The target was a DUF6318 domain-containing protein from Nocardioides.

Target sequence: MRRHLAYAAALLLALTACSGDDPEPKVADPTPSASPSPSESAAPAKEEWEKKTDDGAVAFVEHWVDVFNKARSGGDTEELSRLSSPDCETCSNFMKLIDQIYGAGGSVETKGWRVAQFGEPLNSPAAESVLPISVDQAPQILRKTADSKPQRNSGGRAGFIAFIAWNSGRWQMTRLDITE

Starting binder sequence: GRRFLRNADDVLFFAKILIRYLRRRGNPRGVRRLRSLLRAFRRNRSRRTFRRLLRGIRRVLRRIRSGSYFSNPDDSEDDYQFLFGDFDDDDDDQ

The two are predicted to dock like this:
């Protein structure tokens, strides 16, 4: 009887904590603990790529590359378009090429790009940051149309200079210069 | 802390990226300048030569941003070749 009572209390406290003499359920605290309701307007915690910092700028370029990989393998450029400025000519050309391939019934099979190295962001605190990057491009298989023969590219290392801007509370890719 | 190229190998790789870019854009003076800074850092891996190389890199990036090196706009055919590879067989289906 006493062992069952003591073990039941101790087991409950072993899930939470033990006190010295008599374990108490922590629920017995008298608070009407006005556990503060979280503010109803509390914004969710931002992802790193959503922050206006040097680390946020780097994380944004990584995020942009991940979204680009998804667009290339899936044919849906909508999310990439939201991360890119209309003024980014290379971004627009990449999205047009993806749209053309998938619109013609083609496909791209690849693991895509992986960022291998970053340079330090430049021009902080200006409205724009400039990040040199290098990527490893995985091999890819391209079919330009549903009826086309597959074309294979073995991939390789490539270099870019990414220009990103913080505007209206978020990063966007504004220019992407190929360094090859 | 800074994420900019925490070791010398990253800085050397970045300098090589920029040298290739400047060569592609037909800027032999910029190529010579960066190569000189790169060689100085390789001969004497010190804080001073490292900072000089970084300043050279930053100067090139500012000029790229300002358009000082652009005489030709980007070409969508170059973007295709870069994105999908060195060979293009789209018209080769005989």
């Amino acid at each position: 009887m006493r062992r069952h009572l003591a073990y039941a209390a101790a087991l409950l406290l072993a899930l939470t904590a033990c006190s010295g003499d008599d374990p108490e359920p922590k629920v017995a605290d008298p608070t009407p603990s006005a556990s503060p309701s979280p503010s109803e307007s509390a914004a969710p915690a931002k992802e790193e790529w959503e922050k206006k910092t040097d680390d946020g700028a780097v994380a944004f370029v990584e995020h942009w590359v991940d979204v680009f990989n998804k667009a290339r393998s899936g044919g849906d450029t909508e999310e990439l378009s939201r991360l890119s400025s209309p003024d980014c000519e290379t971004c627009s050309n990449f999205m047009k090429l993806i749209d053309q391939i998938y619109g013609a019934g083609g496909s791209v099979e690849t693991k895509g790009w992986r960022v291998a190295q970053f340079g330090e962001p430049l021009n902080s605190p200006a409205a724009e940051s400039v990040l040199p990057i290098s990527v490893d491009q995985a091999p890819q298989i391209l079919r330009k149309t549903a009826d086309s023969k597959p074309q294979r590219n073995s991939g390789g290392r490539a270099g870019f200079i990414a220009f990103i801007a913080w505007n209206s509370g978020r990063w966007q890719m504004t220019r992407l210069d190929i360094t090859e | 802390g800074r994420r900019f190229l925490r070791n010398a190998d990253d800085v050397l790789f970045f300098a090589k990226i920029l040298i290739r870019y400047l060569r592609r854009r037909g800027n032999p003076r910029g190529v010579r300048r960066l190569r000189s800074l790169l060689r100085a850092f390789r001969r004497n891996r010190s804080r001073r030569t490292f900072r000089r190389l970084l300043r050279g890199i930053r100067r090139v990036l500012r000029r790229i941003r300002s358009g000082s090196y652009f005489s030709n706009p980007d070409d969508s055919e170059d973007d295709y070749q870069f994105l999908f590879g060195d060979f293009d067989d789209d018209d080769d289906d005989q």

All structures and binding effects described here were computed, and none was tested by experiment.

## Variant 1: R2N

R2N left predicted binding essentially unchanged, and the starting design remained the baseline. Neither arginine nor asparagine at this position in the binder's first helix made lasting contact with the target.

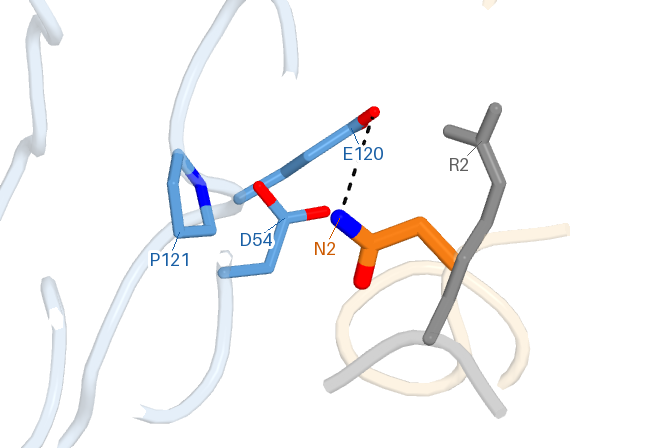
R2N, with the old side chain in gray, the new one in orange, and target Asp54, Glu120 and Pro121 in blue. These views use one predicted model apiece and draw its polar contacts as dashes; only those that persist from model to model count as bonds in the text.

## Variant 2: F13Q/L18E

With F13Q/L18E, predicted binding was weaker, and the pair was dropped. In binder helix 1, Phe13 had rested against target Gln117 and Ser134, and Leu18 against target Ile161. The variant could not be placed reliably, perhaps because polar side chains covered these strand residues poorly.

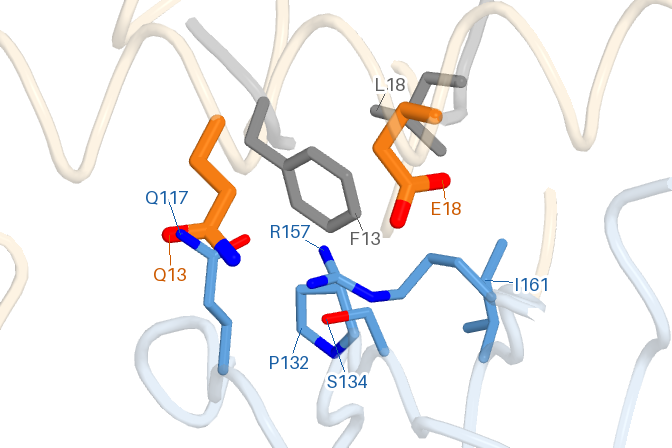
F13Q/L18E overlaid on the earlier pose, with target Gln117, Pro132, Ser134 and Ile161.

## Variant 3: F4I

F4I made no appreciable difference to predicted binding and was not kept. Phe4, in binder helix 1, had leaned on target Glu120, whereas isoleucine found no consistent partner. The ring's contact therefore seemed dispensable.

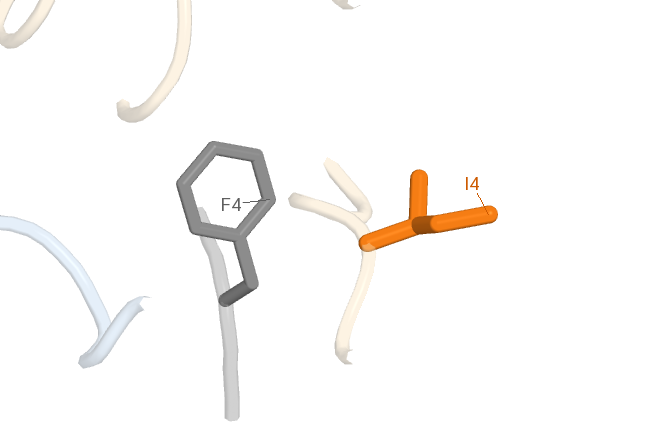
F4I, with the old binder overlaid on the new pose and no target residue near enough to draw.

## Variant 4: L18Q/Y21A

L18Q/Y21A brought a large predicted loss and was discarded. In binder helix 1, Leu18 had covered target Ile161, while Tyr21 lay against target Asp177 and Thr179 and hydrogen-bonded to the aspartate. No dependable pose emerged, possibly because the helix had lost too much nonpolar surface.

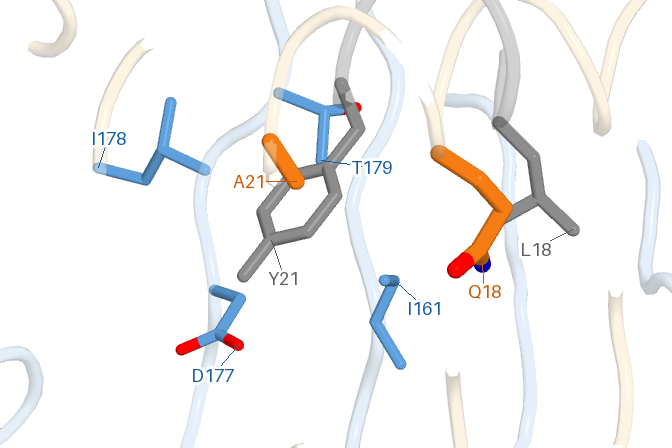
L18Q/Y21A beside target Ile161, Asp177, Ile178 and Thr179.

## Variant 5: Y21F/L61K

Predicted binding was greatly reduced by Y21F/L61K, so the baseline stood. Phenylalanine lacked the hydroxyl that had bonded to target Asp177, and lysine put a charge where Leu61, in binder helix 3, had met target Leu122 and Val130. Either could have hurt, but the pose was too uncertain to tell.

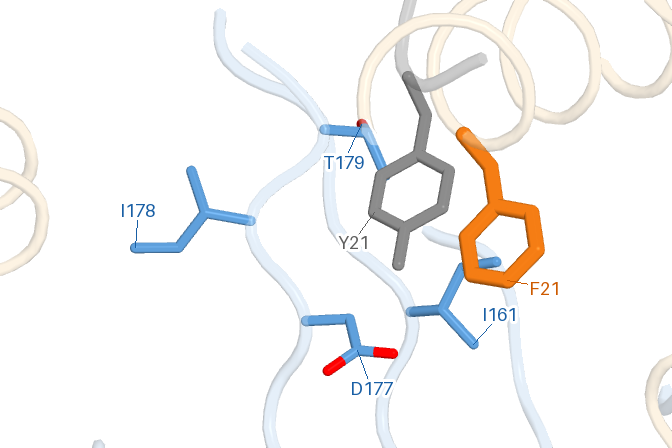
Y21F beside target Ile161, Asp177 and Thr179.

## Variant 6: F13K/R65F

F13K/R65F gave a predicted loss and was set aside. It removed binder Phe13 from beside target Gln117 and Ser134, along with Arg65 of binder helix 3, which had touched target Phe163 and formed a salt bridge with target Glu128. Without a trustworthy pose, the cause remained unclear.

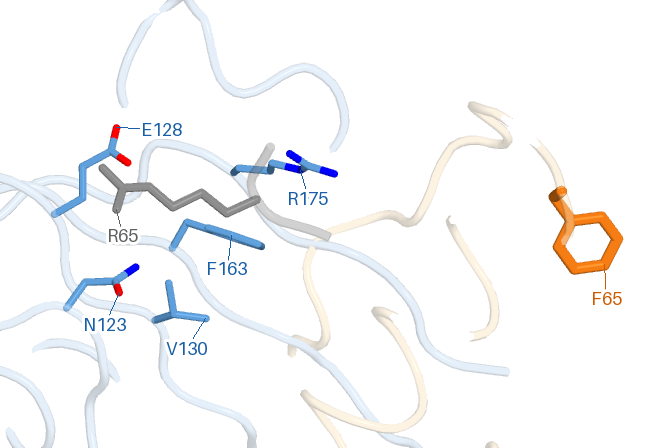
R65F overlaid on the earlier pose, with target Glu128, Val130 and Phe163.

## Variant 7: Y80I/D89S

After Y80I/D89S, predicted binding was about the same, and neither mutation was retained. Tyr80, in binder helix 4, had contacted target Leu97; isoleucine met target Asn93 instead as the pose shifted. In the binder's tail, serine lost Asp89's marginal contact with target Lys144 and Gln151.

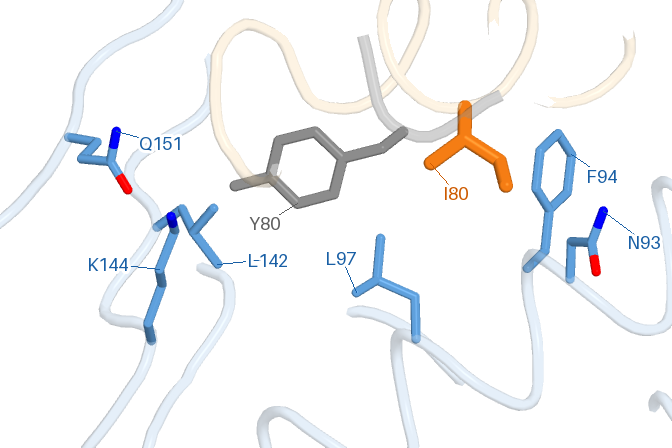
Y80I near target Asn93, Phe94 and Leu97.

## Variant 8: D9P/L18N

D9P/L18N made predicted binding much weaker and was rejected. Binder Asp9 had only grazed target Gln117, but proline may have disrupted helix 1, and asparagine probably suited target Ile161 less well than leucine had. The model offered no reliable placement to distinguish these explanations.

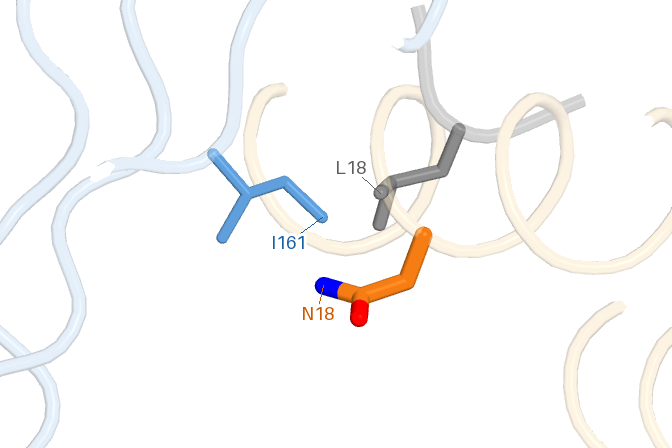
L18N beside target Ile161.

## Variant 9: S76E/F82Y

S76E/F82Y produced neither a clear predicted gain nor a loss, leaving the baseline in place. Glu76, in a binder loop, lay against target Asn93, which serine had only brushed. Tyr82, in binder helix 4, kept phenylalanine's contacts with target Ala158, Phe160 and Ile178 but lost those with Phe94 and Trp113.

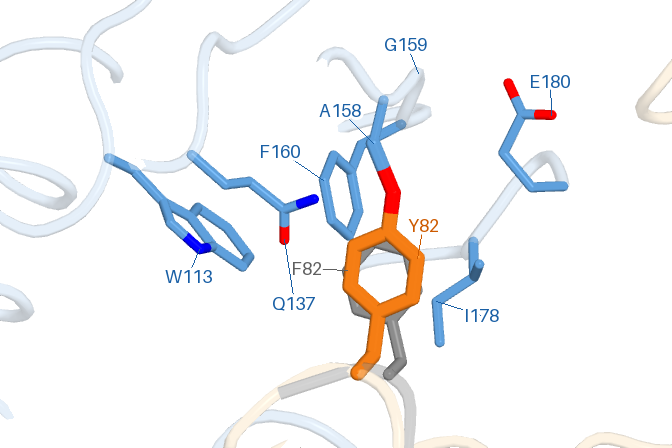
F82Y among target Trp113, Ala158, Phe160 and Ile178.

## Variant 10: D90Q

Predicted binding was effectively unchanged by D90Q, which was not adopted. Asp90, in the binder's tail, had scarcely reached target Gln151, and glutamine made no persistent contact, so little seemed to depend on this side chain.

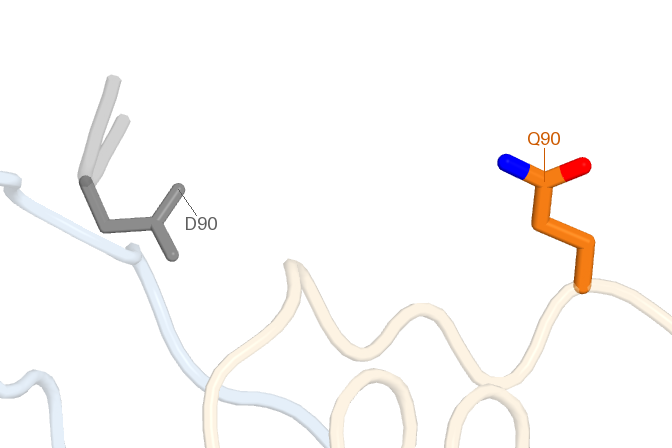
D90Q, with the old binder overlaid on the new pose and no target residue within drawing range.

## Variant 11: R65E

R65E gave a large predicted gain and became the baseline. In binder helix 3, Glu65 gave up arginine's salt bridge with target Glu128, but hydrogen-bonded to target Ser124 and nestled against Ala126 while still touching Phe163. Elsewhere, binder Asn7 and Asp10 engaged target Glu120, with Asp10 forming a backbone-to-backbone hydrogen bond. A shorter side chain that accepts hydrogen bonds may have suited this target loop and let helix 1 settle more closely.

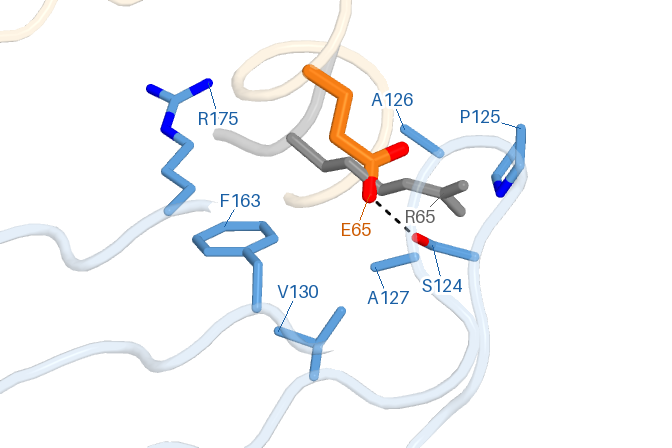
R65E with target Ser124, Pro125, Ala126 and Phe163.

## Variant 12: L61I/Y80E

The modelled interface deteriorated sharply with L61I/Y80E, and the pair was dropped. Binder Ile61 touched target Leu122 as well as Val130, and binder Glu80 stayed against target Leu97, but binder Asn7 and Asp10 lost their hold on target Glu120. A charge beside leucine or a beta-branched residue in helix 3 could have been responsible.

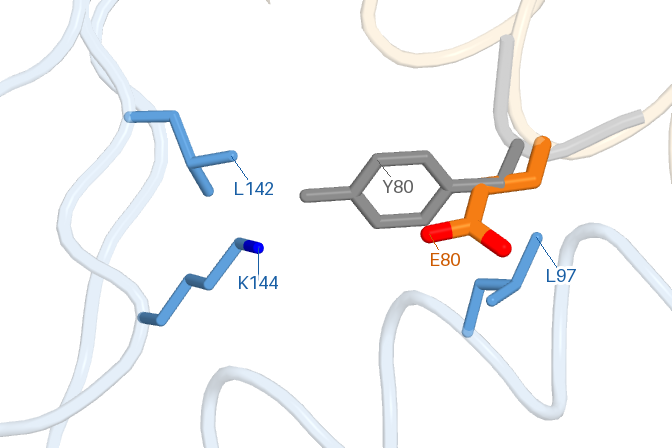
Y80E near target Leu97, Leu142 and Lys144.

## Variant 13: F82A/L83F

F82A/L83F improved predicted binding, and both helix 4 mutations joined R65E in the baseline. Binder Ala82 lost the ring's contacts with target Trp113 and Ala158, kept Phe160 and Ile178, and added Phe94 and a backbone hydrogen bond to Gln137. Binder Phe83 retained leucine's contacts with target Phe68, Arg72 and Phe94 and also reached Leu97 and Ile98. Moving the bulk along by one residue may have filled this hydrophobic patch better, although neither mutation was tested alone.

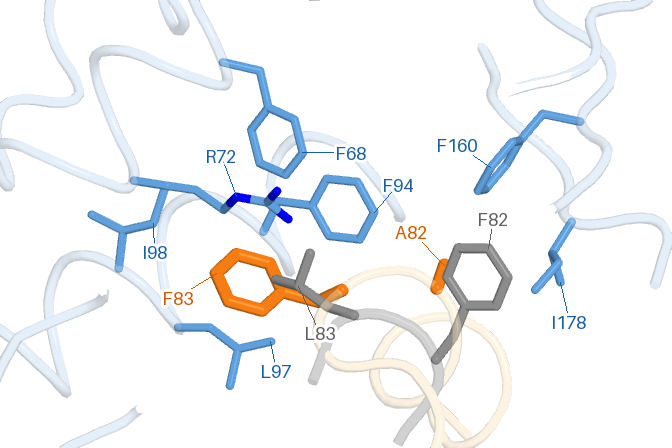
F82A/L83F among target Phe68, Phe94, Leu97, Ile98 and Phe160.

## Variant 14: Y21A/I57E

Y21A/I57E led to a large predicted loss and was not carried forward. Binder Tyr21 had spanned target Ile161, Asp177 and Thr179, whereas alanine reached only Thr179. In binder helix 3, Glu57 lost isoleucine's faint contact with target Leu122. The pose shifted, plausibly because of the missing ring, the new charge or both.

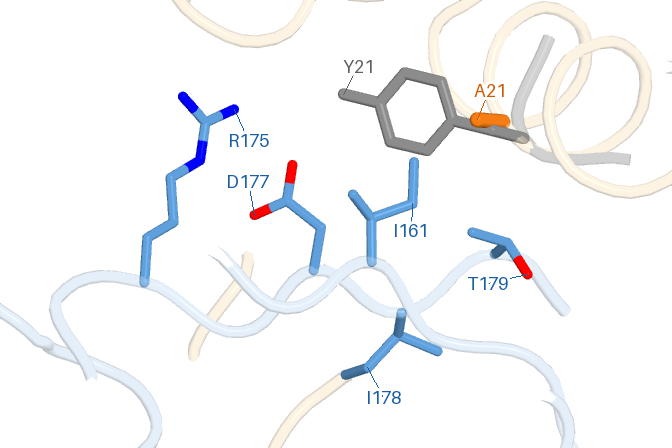
Y21A beside target Ile161, Asp177 and Thr179.

## Variant 15: Q81Y/D86N

With Q81Y/D86N, predicted binding was stronger, and both mutations entered the baseline. In binder helix 4, Gln81 had contacted target Ile178, while tyrosine lay against target Leu97. In the following binder loop, position 86 exchanged a backbone hydrogen bond to target Asn153 for bonds to Lys144 and Gln151. Aromatic cover for the leucine and a repositioned tail could each have contributed.

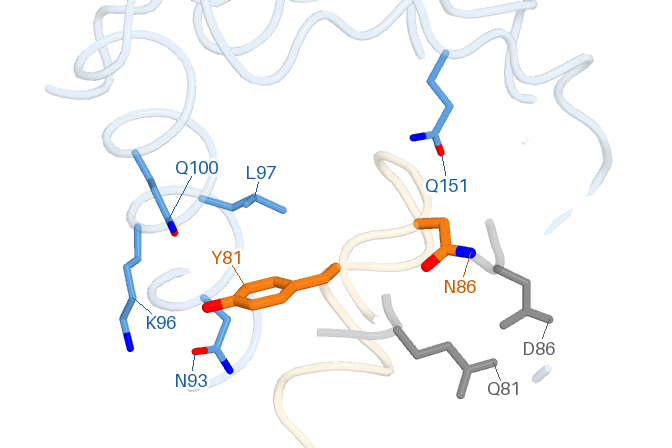
Q81Y/D86N, with the old binder overlaid on the new pose, near target Asn93, Leu97 and Gln151.

## Variant 16: E65L

E65L greatly reduced predicted binding, so glutamate stayed. Binder Glu65 had hydrogen-bonded to target Ser124 and the backbone of Ala126. Leucine touched target Ser124, Glu128 and Val130, but its side chain could form no such bonds. The pose moved, and binder Asp10 lost its backbone bond to target Glu120, suggesting that polar anchoring at position 65 helped align helix 1 too.

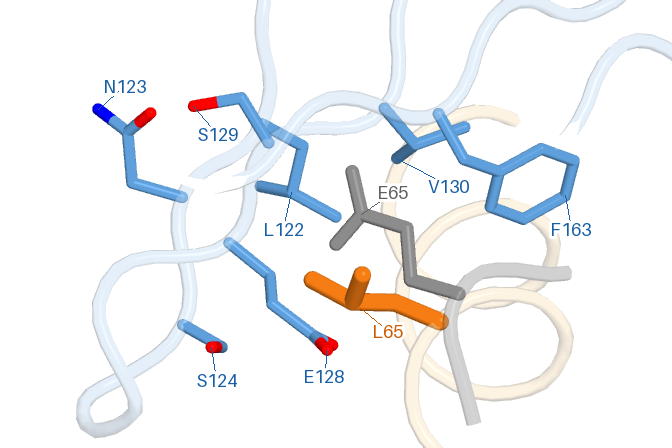
E65L, with the old binder overlaid on the new pose, near target Ser124, Glu128 and Val130.

## Variant 17: F14I/S76E

Under F14I/S76E the modelled interface deteriorated markedly, and the baseline was retained. In binder helix 1, Ile14 kept phenylalanine's contacts with target Glu120, Leu122 and Pro132 but traded Val130 for Gly119 as the pose shifted. Binder Glu76 skimmed target Asn93, where serine had made no lasting contact. Because S76E had been tolerated in variant 9, the lost ring was the likelier, though unproven, cause.

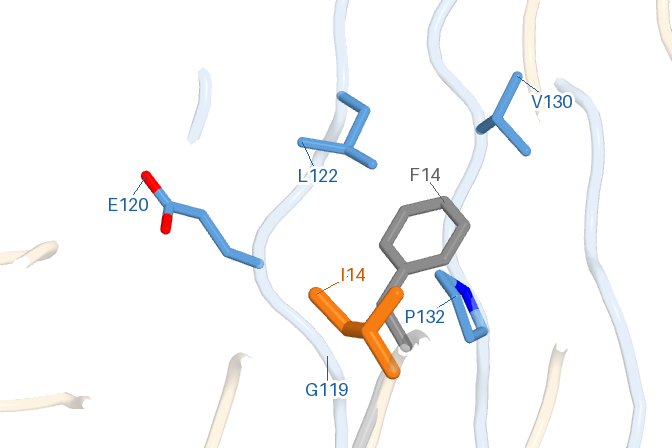
F14I among target Gly119, Glu120, Leu122, Val130 and Pro132.

## Variant 18: D78L/D89S

D78L/D89S weakened predicted binding and was discarded. Neither binder aspartate had been in steady contact with the target. Leu78, in helix 4, only brushed target Ile178, and binder Ser89 remained free. Binder Phe87 lost contact with target Leu142, but the mutated residues' own contacts did not explain the result.

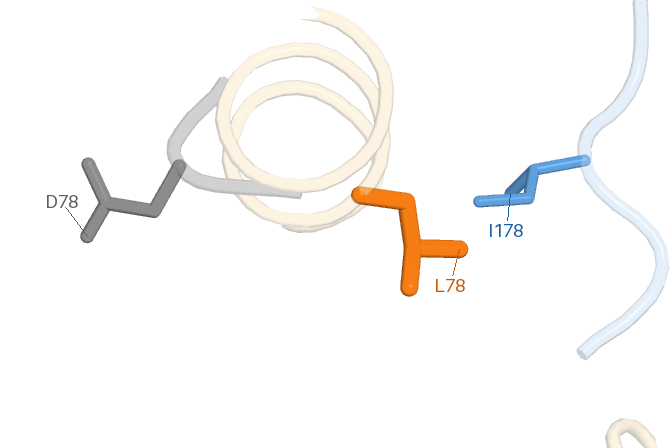
D78L, with the old binder overlaid on the new pose, beside target Ile178.

## The resulting design

The best design was variant 15, which carried R65E/Q81Y/F82A/L83F/D86N and had much stronger predicted binding than the start.

Final binder sequence: GRRFLRNADDVLFFAKILIRYLRRRGNPRGVRRLRSLLRAFRRNRSRRTFRRLLRGIRRVLRRIESGSYFSNPDDSEDDYYAFFGNFDDDDDDQ

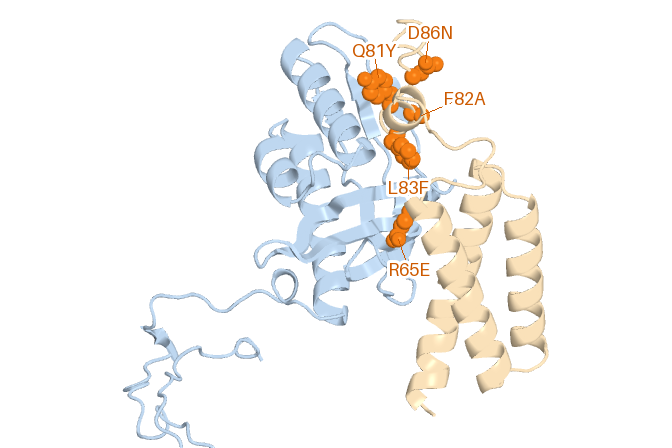
The whole final complex, with the target in pale blue, the binder in pale orange, and side chains that differ from the start as orange spheres.

## What the predictions favored

Along the target's strands, the predictions favored a broad nonpolar face on binder helix 1. Binder Phe13, Phe14 and Ile17 gathered around target Pro132, while binder Tyr21 covered target Ile161 and hydrogen-bonded to Asp177. In helix 3, binder Leu61 met target Val130. The clearest single preference was for glutamate at binder position 65, bonding to the target's Ser124 and Ala126, accompanied by backbone pairing between binder Asp10 and target Glu120.

The target's other hydrophobic patch favored aromatic residues in and after binder helix 4, although their partners varied between models. In the final complex, binder Tyr80 met target Phe94, and binder Tyr81 met target Leu97. Binder Phe83 sat against target Trp113, Phe160 and Ile178, where binder Phe82 had begun, with alanine now at position 82. Binder Phe84 lay against target Phe68, Phe94 and Ile98, and binder Phe87 against target Ile101 and Leu142.

The predictions argued against leucine at binder position 65. On the less certain evidence of paired mutations, they also disfavored polar or charged replacements at binder positions 13, 18 and 61, a negative charge at 80, and removal of the rings at 14 and 21.